Researcher: The binder covers a target surface made of aromatic-rich loops and neighbouring helices with exposed nonpolar side chains. The target is a 4Fe-4S ferredoxin-type domain-containing protein from Alphaproteobacteria.

Target sequence: MGPEKLAALSRRVEAVGFLILGGFHTQPGHAGEGGDTGEGGDTGERFPRAGDGRVARTLILAGNAGPALWRAFRAAPEASDGAPDPLDRYTRRTLGAVAGASGLAVVFPFDRPWWPFQSWALAVGGFSQSPMGVLAHHRYGPWAGLRAAFVSGERFAAFAQDGTPGPCPACEEKPCIAACPAHALGPRGYDVPRCLAHLAATPGPACLSGCLARVACPWGMPYRQQEEQARFHMRAFTAWDTGSANKGT

Starting minibinder, 67 residues: FSKAEYVQQNKDDPETLKKFIKAMKKFLKGNEDIEKMLEQLLGKDEFDDEDIEKIIDIVYDKFSQSY

Backbone model:
Amino acid sequence: MGPEKLAALSRRVEAVGFLILGGFHTQPGHAGEGGDTGEGGDTGERFPRAGDGRVARTLILAGNAGPALWRAFRAAPEASDGAPDPLDRYTRRTLGAVAGASGLAVVFPFDRPWWPFQSWALAVGGFSQSPMGVLAHHRYGPWAGLRAAFVSGERFAAFAQDGTPGPCPACEEKPCIAACPAHALGPRGYDVPRCLAHLAATPGPACLSGCLARVACPWGMPYRQQEEQARFHMRAFTAWDTGSANKGT
Amino acid sequence: FSKAEYVQQNKDDPETLKKFIKAMKKFLKGNEDIEKMLEQLLGKDEFDDEDIEKIIDIVYDKFSQSY
């Protein structure tokens, strides 16, 4: 894929409220053209197949940051049709069409079997592990949502890792840790059971309007979620299905 | 954050996964079949690949994926 095709892909993705987060080569040069490194064990164990059935060689990560996705989604039929998982359905419809127009396969975080989207984001570069469970991005902070991965059997020249580290290794203070009212964040990582137990409390905590630790992060402040979007995502995190608004975020 | 990735990353730590299962149950009250399945998992000393797939299936079926 040449630079013009990548720019076209980026424009198509942005037209529906998402953005390209980067990409990486799934075969780090050990596998030649006939390299079937994933052949015997790649039934979702490493990477999805390309649309033509070939072993993946390039993965391109798409996501969202800032208000564009929420604006596009709120105007879409999925947001008001009363059916479950409206953001997942919007995402599959729009980025599925982008993939088709671009000659790419696509997978989503809500697919079964599951895909390791956080591991793929770390391979893209610019992300780091964070105490909050979400990854932190050098530009978007904790506000980069992982929404789709495009897959090709072709090795695209454009995707070397940019070498940019994520922000958390350089963050001495880590204000997210102190801001968590459940004390679920620390050097040992994110205590998910402790967080979920806190979210289940009666009366429901302020965290149900958006993660307080996430808001405390100084990276990516221009890309923070509006409260309506944050509530939507927290409902999804805490409920299996309270209507279509809960999901797929 | 993905609950499915969390489960996979902790597949060899049954104590942590049991804490996670107990926390999930608080959001799944009234679903008798799922509650029974979770209680069976809580009774085990360790989780094999099939058990991990069951936990991930429950996560996918009952919670929207975190993104």

Modeller: All the structures and binding effects here are computed, not measured. Each mutant is compared with the baseline, the best design so far. Edited residues belong to the binder, and their contact partners to the target.

Researcher: What does E5D/Q8M do in helix 1? Glu5 rests against target Trp114 and Gln118, while Gln8 has no lasting contact.

Modeller: The pair is predicted to be helpful and becomes the baseline. Asp5 hydrogen-bonds to Trp114, Met8 lies against that ring, and binder Gln9 gains a hydrogen bond to Gln118. Tryptophan offers both an NH donor and a nonpolar face, which may suit this combination.

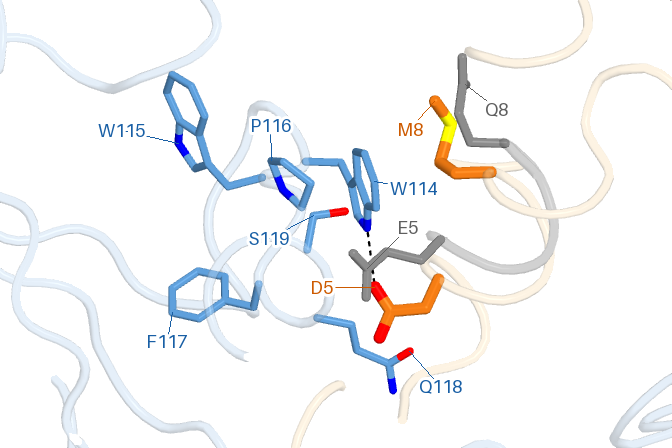
E5D/Q8M near target Trp114 and Gln118, with old side chains gray, new ones orange and target residues blue. Each close-up shows one of several predicted models, with close polar atoms joined by dashes; some don't hold up in repeat predictions, and the text doesn't count them.

Researcher: What about F1Y/S64H/S66G, in the terminal loops? Phe1 touches target Gly133, Val134 and Tyr190, Ser64 touches Ala236, and Ser66 hydrogen-bonds to Asp88.

Modeller: It is predicted to be very harmful. No reliable binding arrangement emerges, so contacts cannot explain the loss.

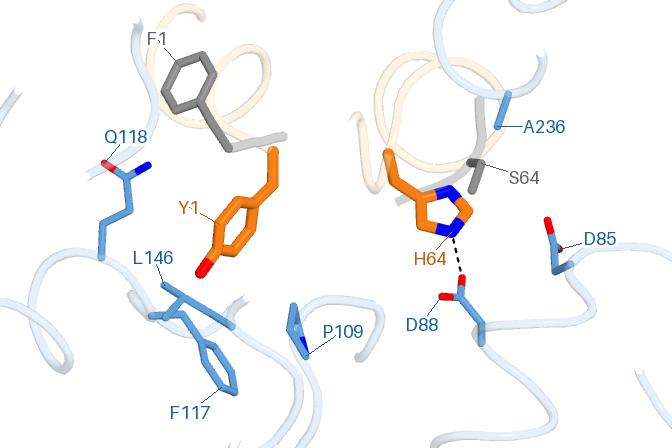
F1Y and S64H, with target residues including Asp88, Gln118 and Ala236.

Researcher: And M8L/Y60E? Met8 touches target Trp114. Tyr60, in helix 4, lies against Phe110, Arg112 and Trp114 and hydrogen-bonds to the Asp111 backbone.

Modeller: This mutant is predicted to be severely damaging. Leu8 still meets Trp114, but Glu60 only grazes Arg112, and binder Asp5 loses its hydrogen bond. A carboxylate probably cannot replace a broad ring across that loop, though M8L may contribute.

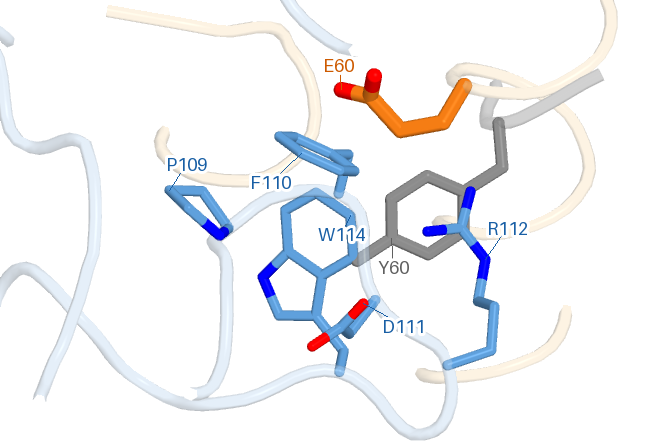
Y60E beside target Phe110, Arg112 and Trp114.

Researcher: How does Q9Y/Y67D fare? Gln9 hydrogen-bonds to target Gln118. The terminal Tyr67 touches Val134 and bonds through its backbone to Arg147.

Modeller: These edits are predicted to be strongly harmful. The binder's placement becomes uncertain, leaving the cause open.

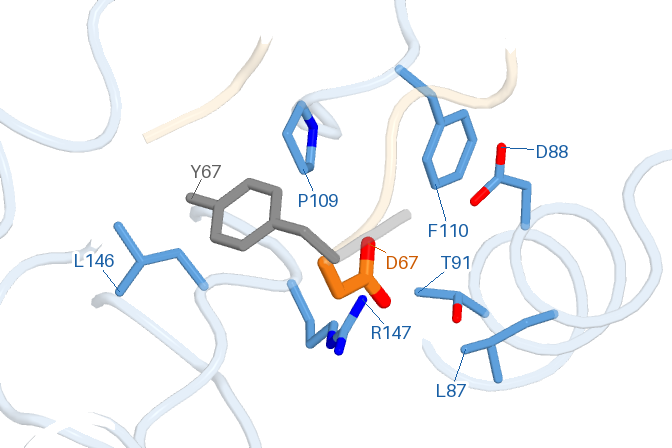
Y67D laid onto the earlier design's pose, near target Asp88, Phe110 and Arg147.

Researcher: Consider Y6M/Y60W/Y67L. Tyr6, in helix 1, contacts target Val192 and Pro193, Tyr60 covers the Arg112 loop, and Tyr67 meets Val134 and Arg147.

Modeller: Replacing these tyrosines is predicted to be very damaging, with no dependable pose to inspect. Hydrophobic character alone seems insufficient at one or more of these sites.

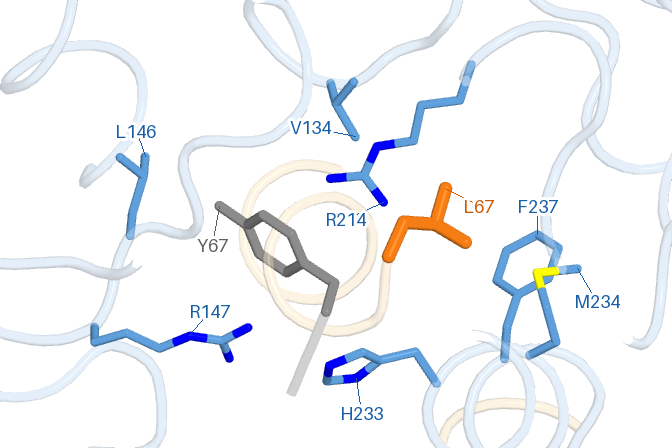
Y67L with target Val134, Arg147, His233 and Phe237.

Researcher: What happens with Q9V/Y60V? Gln9 has its bond to target Gln118, and Tyr60 its contacts around Arg112.

Modeller: The combination is predicted to be highly harmful, and the binder cannot be placed with confidence. Valine is short, lacks side-chain hydrogen bonding and is a modest helix former; any of these could matter.

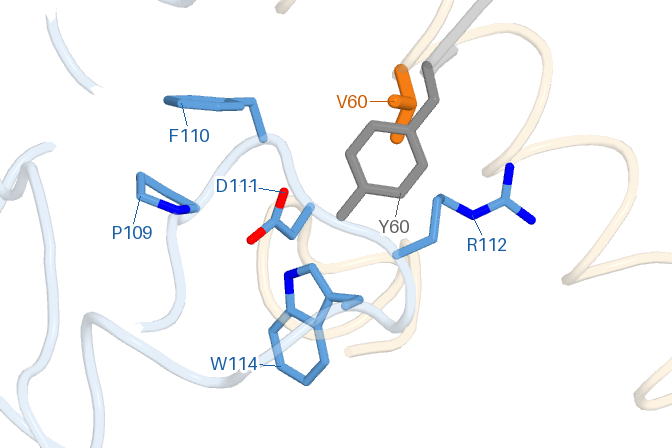
Y60V laid onto the earlier design's pose, beside target Phe110, Arg112 and Trp114.

Researcher: And Y6A/D57Q/Q65F? Tyr6 meets target Val192 and Pro193, Asp57 in helix 4 forms a salt bridge with Arg112, and Gln65 in the tail touches Phe110.

Modeller: That is predicted to be severely damaging. Removing a ring and a charge pair could be costly, but there is no trustworthy complex to check this against.

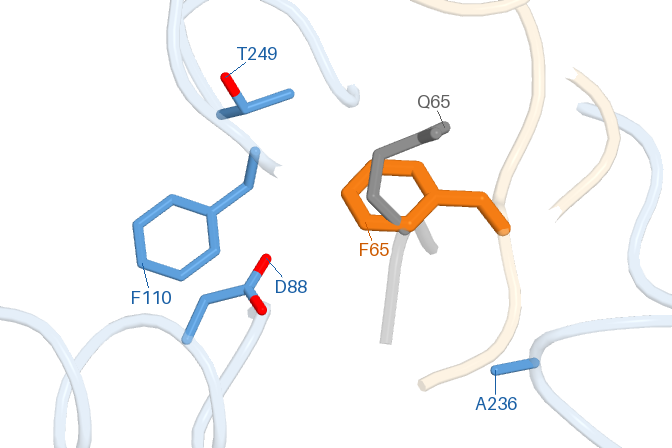
Q65F with target Asp88, Phe110, Ala236 and Thr249.

Researcher: What of K3I/Y60Q? Lys3, in helix 1, leans on target Phe237 and hydrogen-bonds to its backbone. Tyr60 spans Phe110, Asp111, Arg112 and Trp114.

Modeller: It is predicted to be harmful. Ile3 touches Val192 and Phe237 but loses the hydrogen bond. Gln60 bonds to the Pro109 backbone and, through its own backbone, to Arg112, keeping Trp114 but losing Phe110. The new contacts apparently do not make up for the missing amine and ring.

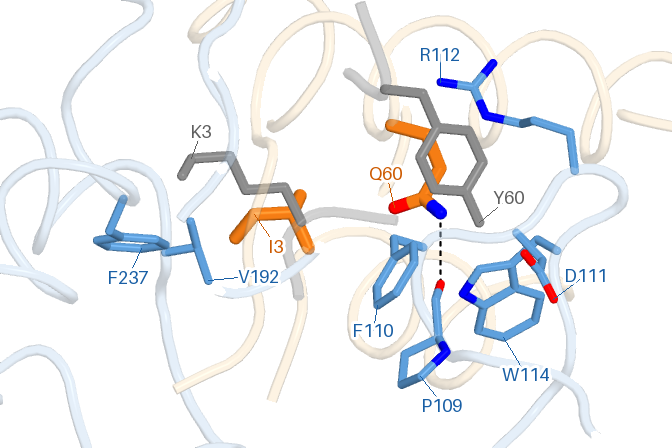
K3I/Y60Q with target Pro109, Arg112, Trp114, Val192 and Phe237.

Researcher: How about F1W/Q9V? Phe1 sits against target Gly133, Val134 and Tyr190, and Gln9 bonds to Gln118.

Modeller: This pair is predicted to be damaging. Trp1 keeps the old partners and adds Gln118 and Val192, but Val9 makes no lasting contact, and binder Tyr60 leaves Phe110. Those losses may outweigh the larger ring's reach. The baseline still carries only E5D/Q8M.

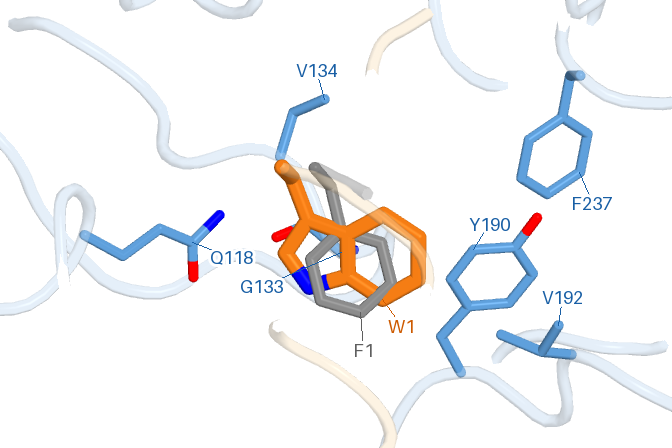
F1W among target Gln118, Gly133, Val134, Tyr190 and Val192.

Researcher: What does K26L/F27H/N31E do? In helix 2, Phe27 touches target Trp240. Neither Lys26 beside it nor Asn31 in the following loop has a steady partner.

Modeller: It is predicted to be advantageous and becomes the baseline. Leu26 rests on Ala197 and Ala200. His27 nestles against Leu196, Leu199, Ala200 and Thr238, hydrogen-bonding to the backbones of Leu196 and Thr238, while Glu31 stays free. The pose shifts: binder Ser66 trades Asp88 for Arg147, and binder Gln9 loses its bond. Leucine plausibly suits the alanine patch, and histidine offers both a ring and polar nitrogens, but their contributions cannot be separated.

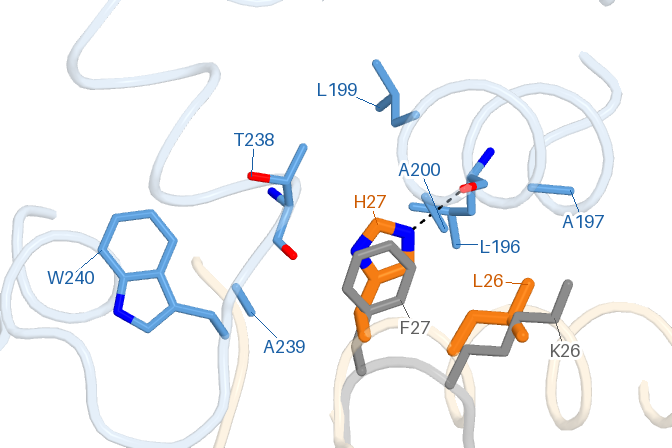
K26L and F27H near target Leu196, Ala197, Ala200 and Thr238.

Researcher: And F1V/Y60K/Q65I? Phe1 now touches target Gln118 as well as its earlier partners. Tyr60 meets Arg112 and bonds to the Asp111 backbone, while Gln65 has no stable contact.

Modeller: The mutant is predicted to be very harmful and has no convincing pose. Losing two interface rings is a plausible cause, and lysine might also repel Arg112.

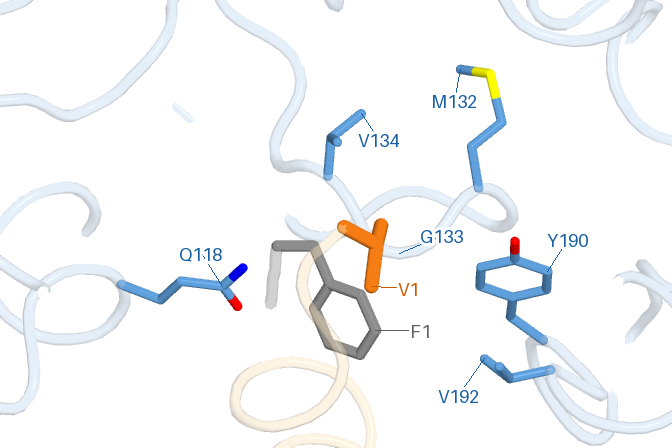
F1V with target Gln118, Gly133, Val134 and Tyr190.

Researcher: What about F1Y/F20I/Y60I? Phe1 and Tyr60 have those same contacts, and Phe20 in helix 2 lies against target Val192 and Leu196.

Modeller: Together they are predicted to be strongly damaging. The binder shifts, Tyr1 loses Gln118, and Ile20 has no steady partner. Ile60 touches Arg112 and Trp114 without the backbone bond. The isoleucines probably lack the reach of the rings they replace.

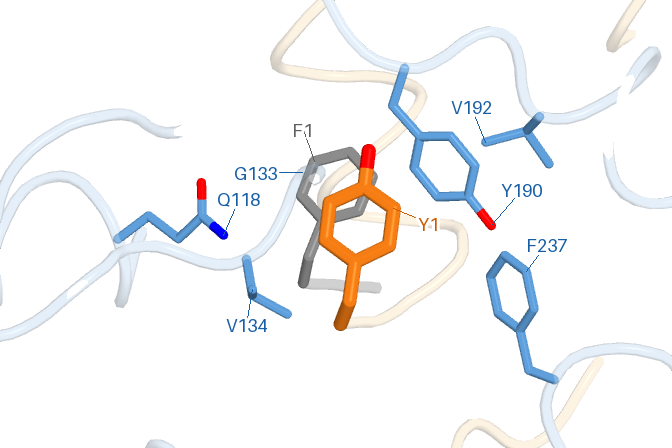
F1Y beside target Gly133, Val134 and Tyr190.

Researcher: How does K19L/D61G turn out? Lys19 in helix 2 contacts target Pro193, and Asp61 in helix 4 just brushes Lys247.

Modeller: It is predicted to be highly harmful, leaving the binding arrangement unresolved. Those modest contacts do not explain it, although glycine could loosen helix 4.

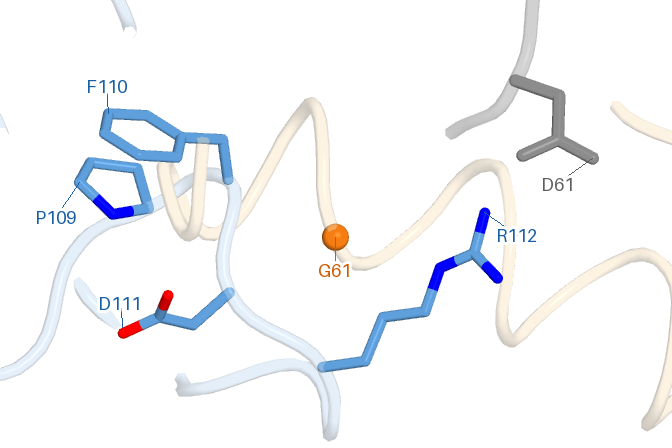
D61G laid onto the earlier design's pose, with target Pro109 through Arg112.

Researcher: And S64G/Y67F, in the tail? Ser64 touches target Ala236 and Thr249, while Tyr67 now lies against Arg214 and His233.

Modeller: These edits are predicted to be helpful and join the baseline. Gly64 forms a backbone-to-backbone hydrogen bond with Ala236. Phe67 rests on Phe237 and bonds through its backbone to Arg147, and the backbone of binder Ser66 bonds to His233. Glycine's flexibility and a less polar ring may together let the tail settle closer.

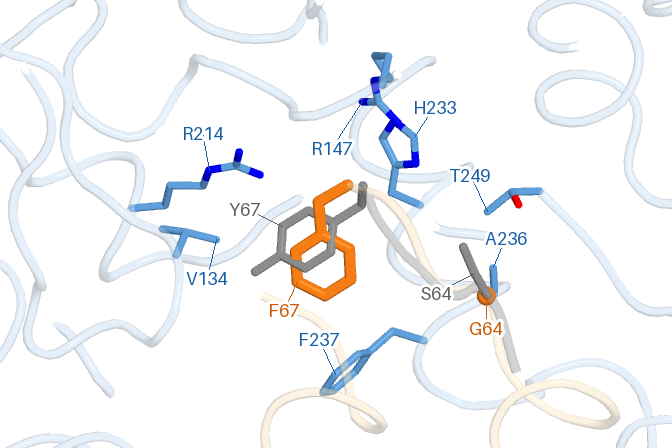
S64G/Y67F with target Arg147, His233, Ala236 and Phe237.

Researcher: What happens with F1V/K3S/A23V? Phe1 occupies its site by target Tyr190. Lys3 touches Leu196 and Phe237, bonding to the latter's backbone, and Ala23 in helix 2 meets Pro193 and Leu196.

Modeller: This set is predicted to be very damaging, and no reliable placement remains. Shorter side chains at the binder's start might lose contacts, while Val23 could crowd the target helix.

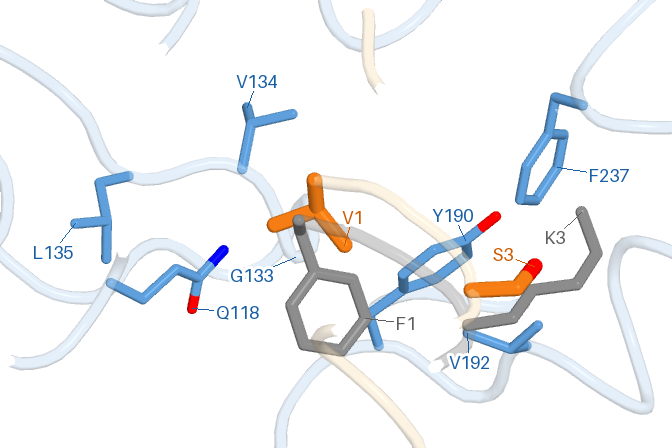
F1V and K3S with target Val134, Tyr190, Val192 and Phe237.

Researcher: Which design is best overall?

Modeller: The one carrying E5D/Q8M/K26L/F27H/N31E/S64G/Y67F. It is predicted to be far better than the start, with a confidently modelled interface.

Final sequence: FSKADYVMQNKDDPETLKKFIKAMKLHLKGEEDIEKMLEQLLGKDEFDDEDIEKIIDIVYDKFGQSF

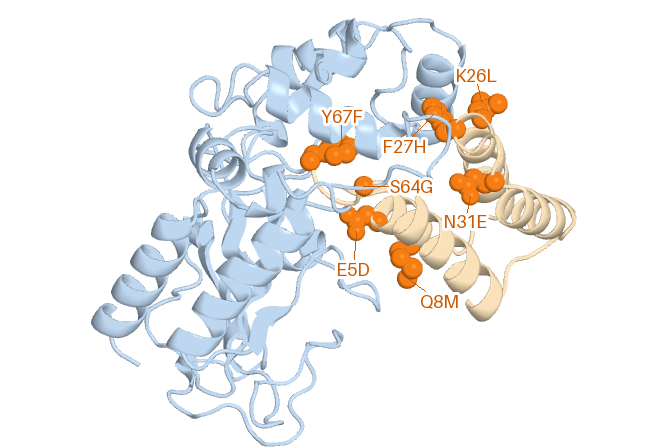
The whole final complex, with the target pale blue, the binder pale orange and side chains that differ from the start as orange spheres.

Researcher: What does this target want from a binder?

Modeller: Edits always came in groups, so single-position preferences are inferences. The predictions favor binder Phe1 against target Gly133, Val134 and Tyr190, and binder Tyr60 along the Arg112 loop, where it supplies both a ring and a hydrogen bond. At target Trp114, they favor a short acceptor and a flexible nonpolar chain, binder Asp5 and Met8.

The target helix from Val192 to Ala200 takes nonpolar contacts from binder Tyr6, Phe20, Ala23 and Leu26, while binder Lys3 and His27 combine packing with hydrogen bonds to target backbone. In the tail, the predictions favor flexible Gly64, polar Ser66 and aromatic Phe67, facing target Arg147 and the helix bearing Phe237.

They argue against replacing binder Phe1 or Tyr60, since every mutant doing so fares worse, even with another aromatic residue. More tentatively, they disfavor removing the binder's Lys3 amine or its Tyr6 and Phe20 rings, and placing glycine within helix 4.